Designing a minibinder for a Bacteroidota plasmid stabilization protein

The target is a plasmid stabilization protein from Bacteroidota.

Target sequence: MQVIWTESAKLALKEIYNYYKRKASVKVAQKIRLNIFSSTKHLDKQPKMGHVEELLEDKEFEYRYLVEGNYKIIYFIKNKSVFIATVFDTRQSPEKLKKKI

Starting binder: MSERERLEKRREEIEERMAELMFILGDDEDDDNFDIMNRIFQSEDDETLDKHFREFARRNAKGFSDPENEDEVEELRELLKELREVNEKLARL

Here is the predicted structure of the unmutated complex.
Amino acid sequence: MQVIWTESAKLALKEIYNYYKRKASVKVAQKIRLNIFSSTKHLDKQPKMGHVEELLEDKEFEYRYLVEGNYKIIYFIKNKSVFIATVFDTRQSPEKLKKKI
Amino acid sequence: MSERERLEKRREEIEERMAELMFILGDDEDDDNFDIMNRIFQSEDDETLDKHFREFARRNAKGFSDPENEDEVEELRELLKELREVNEKLARL
Repeated sequence: MQVIWTESAKLALKEIYNYYKRKASVKVAQKIRLNIFSSTKHLDKQPKMGHVEELLEDKEFEYRYLVEGNYKIIYFIKNKSVFIATVFDTRQSPEKLKKKI
Repeated sequence: MSERERLEKRREEIEERMAELMFILGDDEDDDNFDIMNRIFQSEDDETLDKHFREFARRNAKGFSDPENEDEVEELRELLKELREVNEKLARL
């Protein structure tokens, strides 16, 4: 099953990368980006391995998530593909996730 | 551990290290690199894999040609060869 990163998800990861590049170092930012990217690779063969995201149960798709550090990687399955919808910083209010989706 | 499980674990290790090297060699500002990397790791045959890898190398030629990155480029190319071998073995199981 193909894993596809949406434009919103790519932007979210870029913002996370730029944050750590500024606040810590390029090496820290690279590690965080690598960890988030790598955590999604298993979804090609195990698309339902993530938990159902109950905060988004009223939305069009069945959203699921993986946890990597302080981040939820929000995804859904459509047309036999896995779509990474966004990367959400769990230190923010959960309401921001509902508005972002 | 079965042969399939061992090969699948090795493939995961190869792909994670390849991703790390590609992020180092790639231009941080080129969002298309992310899509190309995904296409590389989701390729089902060697011809498609090689096509996408060559596109990545072309788009990031500055990183690939930098003398400071020579070891990283050599390691990445060796990992690509091993990835093909692991994929071929998995296809035969």

Every structure and binding outcome here comes from computation rather than measurement.

What do D28M, F34L and Q42G do to the starting binder, the first baseline? Binder D28 hydrogen-bonds to target Y17 and pairs with R33, binder F34 rests against target W5, K10, L13 and F37, and binder Q42 grazes target Q2 and V3.

Prediction: Modelled binding is about the same, so the baseline stays. M28 leans on target R33, binder L34 meets target W5, L13 and F37, and G42 has no lasting contact. Opposing effects could be cancelling.

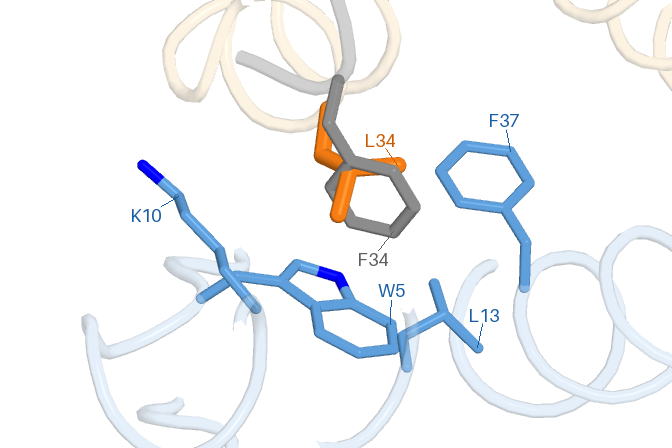
F34L, with the old side chain gray, the new one orange, and target W5, K10, L13 and F37 blue. Only one of the repeated predictions is pictured each time, with dashes for its possible hydrogen bonds; the text counts only contacts that most of the models share.

What about E29D, which shortens a binder loop residue salt-bridged to target K14?

Prediction: The variant is expected to bind similarly. D29 hardly reaches K14, suggesting that this bridge contributes little.

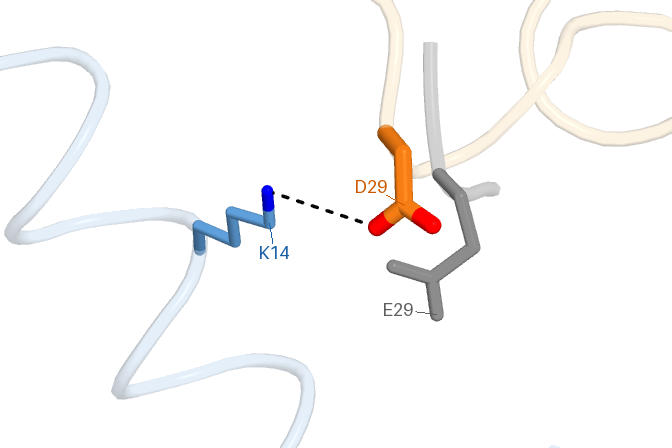
E29D beside target K14.

How do A19M, E20V and Q42L fare together? In binder helix 1, A19 lies against target F37 and E20 against target L34, while Q42 in helix 2 skims target Q2 and V3.

Prediction: This variant is predicted to bind far more weakly, and it cannot be placed reliably on the target. Methionine may crowd F37, but no edit can be blamed individually.

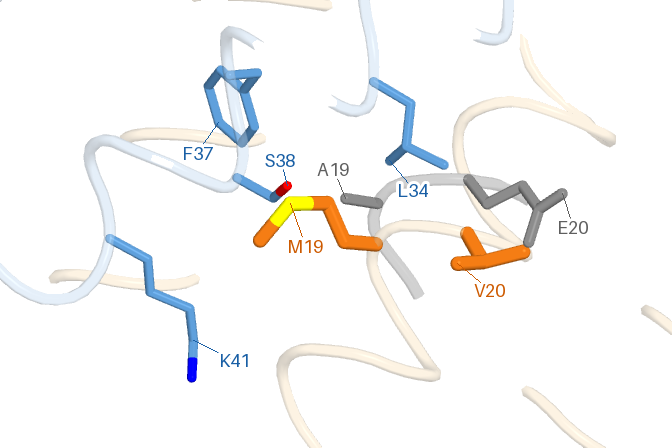
A19M and E20V with target L34, F37, S38 and K41.

Does I24L matter, where binder helix 1 brushes target Q30?

Prediction: Computed binding holds level. Leucine touches Q30 just as lightly, as fits a similar side chain at the interface's edge.

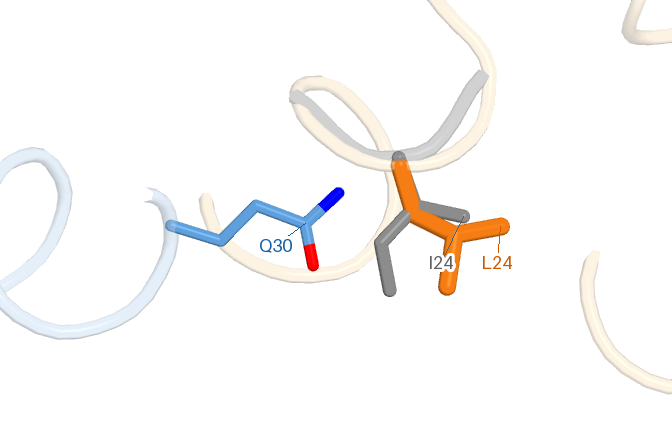
I24L beside target Q30.

What does E55A do in binder helix 3, where glutamate has no regular target partner?

Prediction: Little change in binding is expected. Alanine also stays clear of the target.

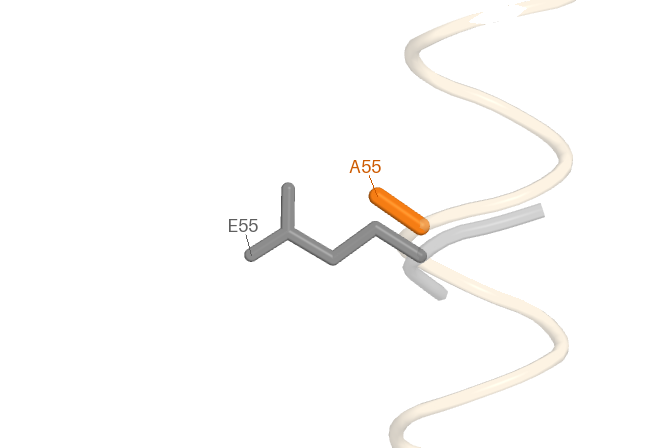
E55A, with no target residue near enough to draw.

What happens with F34L alone? This phenylalanine in binder helix 2 sits against target W5, K10, L13 and F37.

Prediction: The variant is predicted to bind far more tightly and becomes the baseline. Leucine touches the same residues, so the contacts alone do not explain the gain. A smaller, more flexible hydrophobic group may fit better between the target's aromatic rings. D28M, Q42G or both apparently masked this benefit earlier.

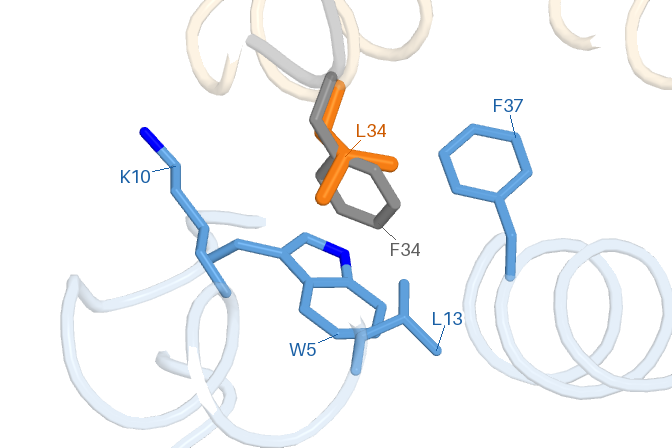
F34L among target W5, K10, L13 and F37.

And E15P, replacing a helix 1 glutamate that lies along target K41 and pairs with its charge?

Prediction: Weaker binding is predicted. Proline makes no lasting contact, and binder F41 also loses touch with K41. Both the missing salt bridge and proline's disruption of helical hydrogen bonds could contribute.

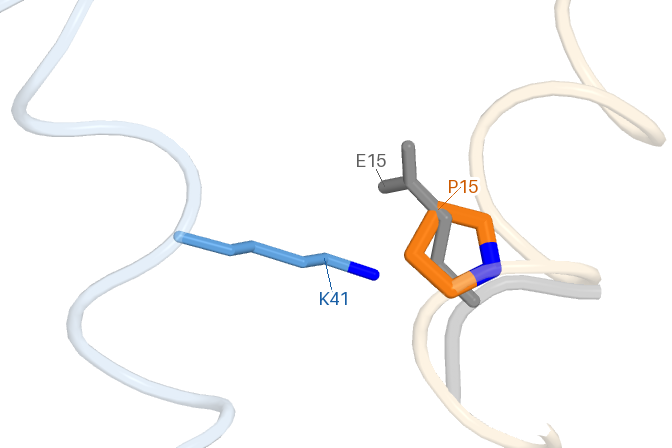
E15P near target K41.

How does D35T fare, given that this helix 2 aspartate forms a salt bridge with target K10?

Prediction: It is predicted to bind more weakly. Threonine only grazes target W5, and binder F41 leaves target K41, although binder Q42 reaches target D44. The branched side chain probably gives up a polar contact without supplying another.

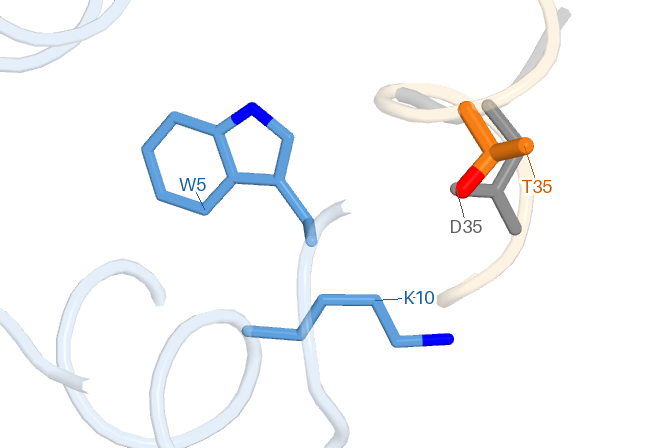
D35T with target W5 and K10.

What follows from M37R, where methionine in binder helix 2 presses against target F37?

Prediction: Much weaker binding is expected, and no dependable bound arrangement emerges. Burying arginine's charge against a nonpolar patch is the likely cost.

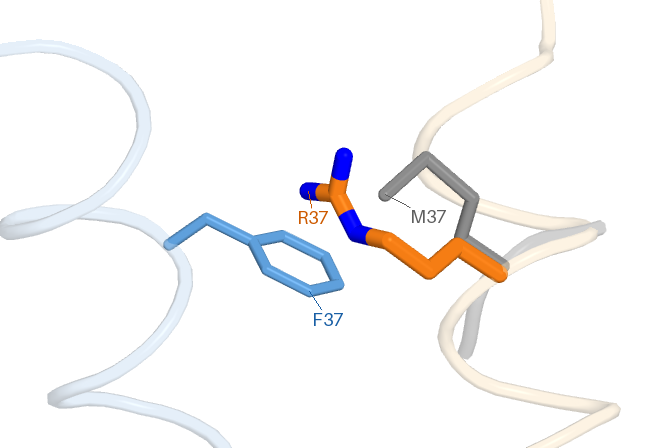
M37R laid onto the earlier design's pose, beside target F37.

What if G26M adds a side chain to a binder loop position with no consistent target contact?

Prediction: Modelled binding stays about level. Methionine just reaches target R33, probably burying too little surface to matter.

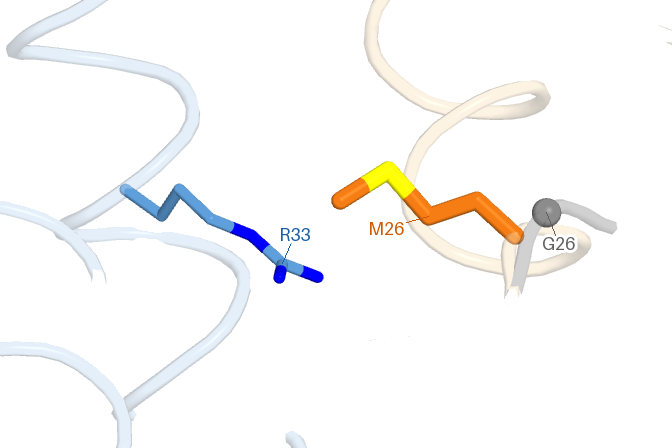
G26M near target R33.

What about N38I, at a helix 2 asparagine resting on target F37?

Prediction: The variant should bind about as tightly as the baseline, according to the model. Isoleucine keeps F37 and adds target W5, while binder F41 loses target K41, perhaps an even trade.

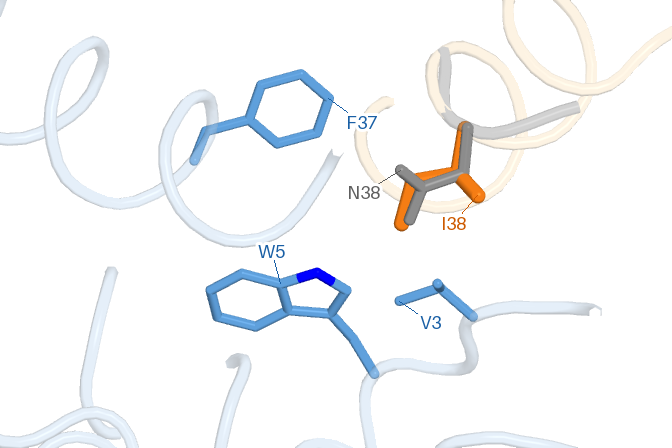
N38I with target V3, W5 and F37.

How do I24S, D28W and F41Y act together? Binder I24 brushes target Q30, D28 makes polar bonds to target Y17 and R33, and F41 lies against target F37 and K41.

Prediction: The combination is predicted to bind more weakly. S24 loses contact, W28 retains only packing against R33, and Y41 keeps its neighbours. Binder E29 also loses its bridge to target K14. A disturbed loop is plausible, but the edits' effects cannot be separated.

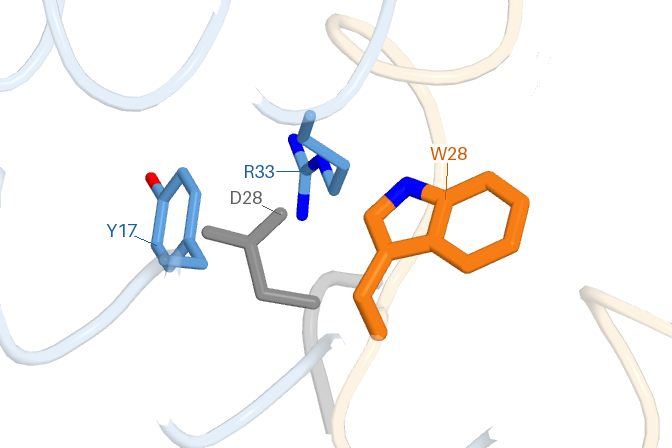
D28W with target Y17 and R33.

What does D35N do, putting a neutral amide in place of the binder carboxylate paired with target K10?

Prediction: Tighter binding is predicted, and the edit joins F34L in the baseline. Binder N35 gives up the salt bridge but nestles against target W5 and hydrogen-bonds to its backbone, while binder Q42 gains target D44. Unlike aspartate, asparagine can donate a side-chain hydrogen bond as well as accept one, which may suit this target strand.

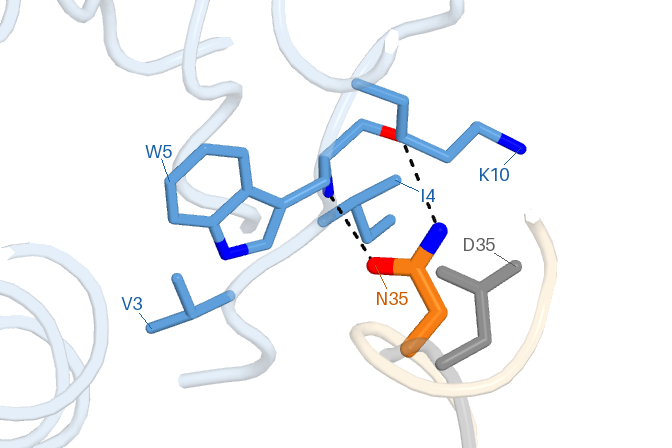
D35N with target V3, I4, W5 and K10.

And N38T? In the current baseline, binder N38 hydrogen-bonds to the backbone of target V3 and touches target F37.

Prediction: Computed binding is essentially unchanged. Threonine and binder Q42 both settle against V3, and binder E12 switches from target H42 to K41. New packing may offset the lost hydrogen bond.

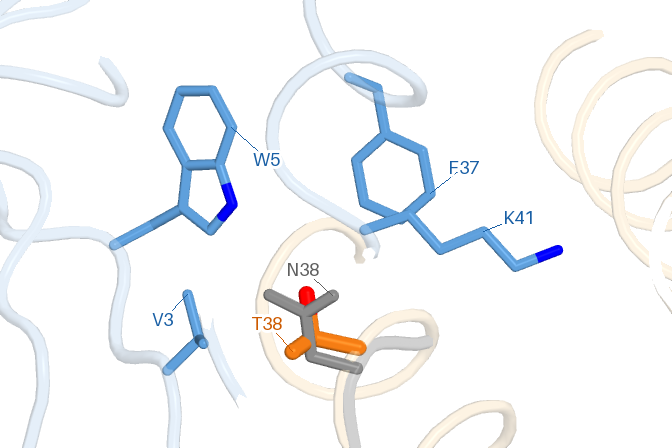
N38T with target V3, W5, F37 and K41.

What comes of E29L, L34F and F41H? Binder E29 pairs with target K14, binder L34 sits among target W5, K10, L13 and F37, and binder F41 meets target F37 and K41.

Prediction: The variant is predicted to bind far more weakly, with no trustworthy placement on the target. Undoing F34L probably contributes, though the other edits may share the blame.

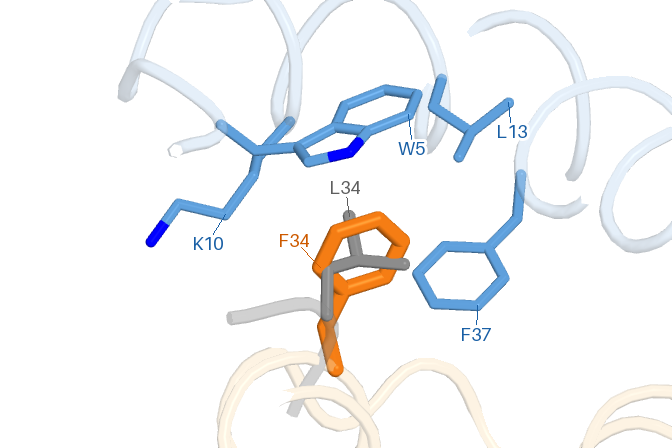
L34F with target W5, K10, L13 and F37.

What comes of E12D, E16Y and E29Q? In binder helix 1, E12 hydrogen-bonds to target H42 and E16 to target S38, while loop residue E29 pairs with target K14.

Prediction: The variant is predicted to bind more tightly, and all three edits enter the baseline. D12 forms a salt bridge with target K41. Y16 covers target L34 and S38 and hydrogen-bonds to target N35. Q29 makes a backbone hydrogen bond with target K14 and also bonds to target N18, while binder D28 trades target R33 for K21. Tyrosine's ring and hydroxyl may suit this partly nonpolar, partly polar helix face, but no variant isolates its contribution.

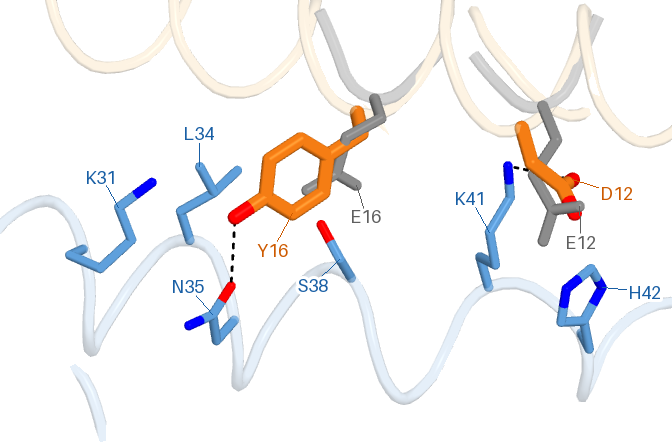
E16Y and E12D with target K31, L34, N35, S38, K41 and H42.

How does N35A fare, trimming the binder asparagine that touches target I4 and W5 and bonds to the W5 backbone?

Prediction: It is expected to bind more weakly. Alanine keeps no regular contact, and binder N38 loses its bond to the target V3 backbone. This supports the idea that the amide helps hold helix 2 against the strand.

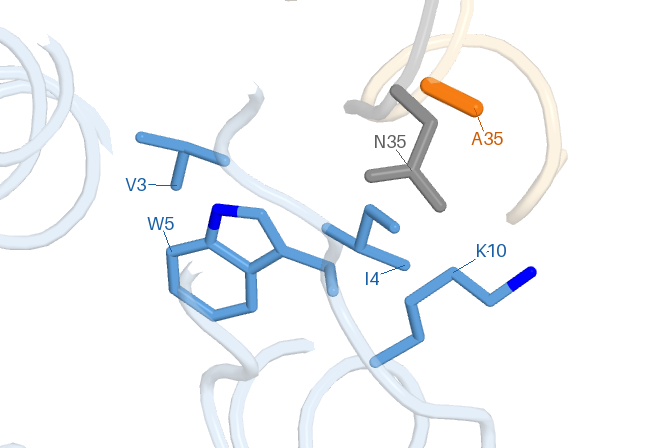
N35A with target V3, I4, W5 and K10.

Does R39V matter, at a helix 2 arginine that skims target Q2?

Prediction: Modelled binding is much the same, and the baseline stands. Valine also only grazes Q2, so the position seems peripheral.

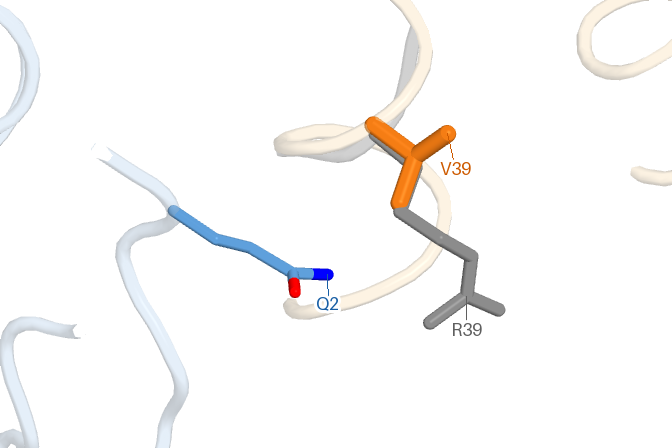
R39V beside target Q2.

The best design overall carries E12D, E16Y, E29Q, F34L and D35N. It is predicted to bind far more tightly than the start, with a confidently modelled interface.

Final binder: MSERERLEKRRDEIEYRMAELMFILGDDQDDDNLNIMNRIFQSEDDETLDKHFREFARRNAKGFSDPENEDEVEELRELLKELREVNEKLARL

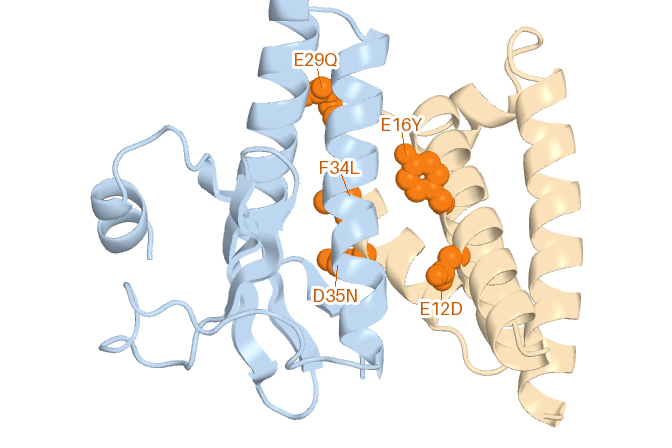
The final complex, with the target pale blue, the binder pale orange and side chains that differ from the start as orange spheres.

The predictions favor a hydrophobic centre around target F37, built from binder A19, F23, L34, M37 and F41. The clearest preferences are leucine over phenylalanine at binder position 34, and asparagine at 35 to bond with the target strand's backbone. Around this centre, they favor acidic residues at binder positions 12 and 15 facing target K41, tyrosine at 16, and polar loop residues at 28 and 29, although D12, Y16 and Q29 are supported only as a group.

Binder positions 24, 26, 38, 39 and 55 tolerate the single edits tried. The predictions argue against arginine at 37, proline at 15, threonine or alanine at 35 and, less certainly, a bulky side chain at 19.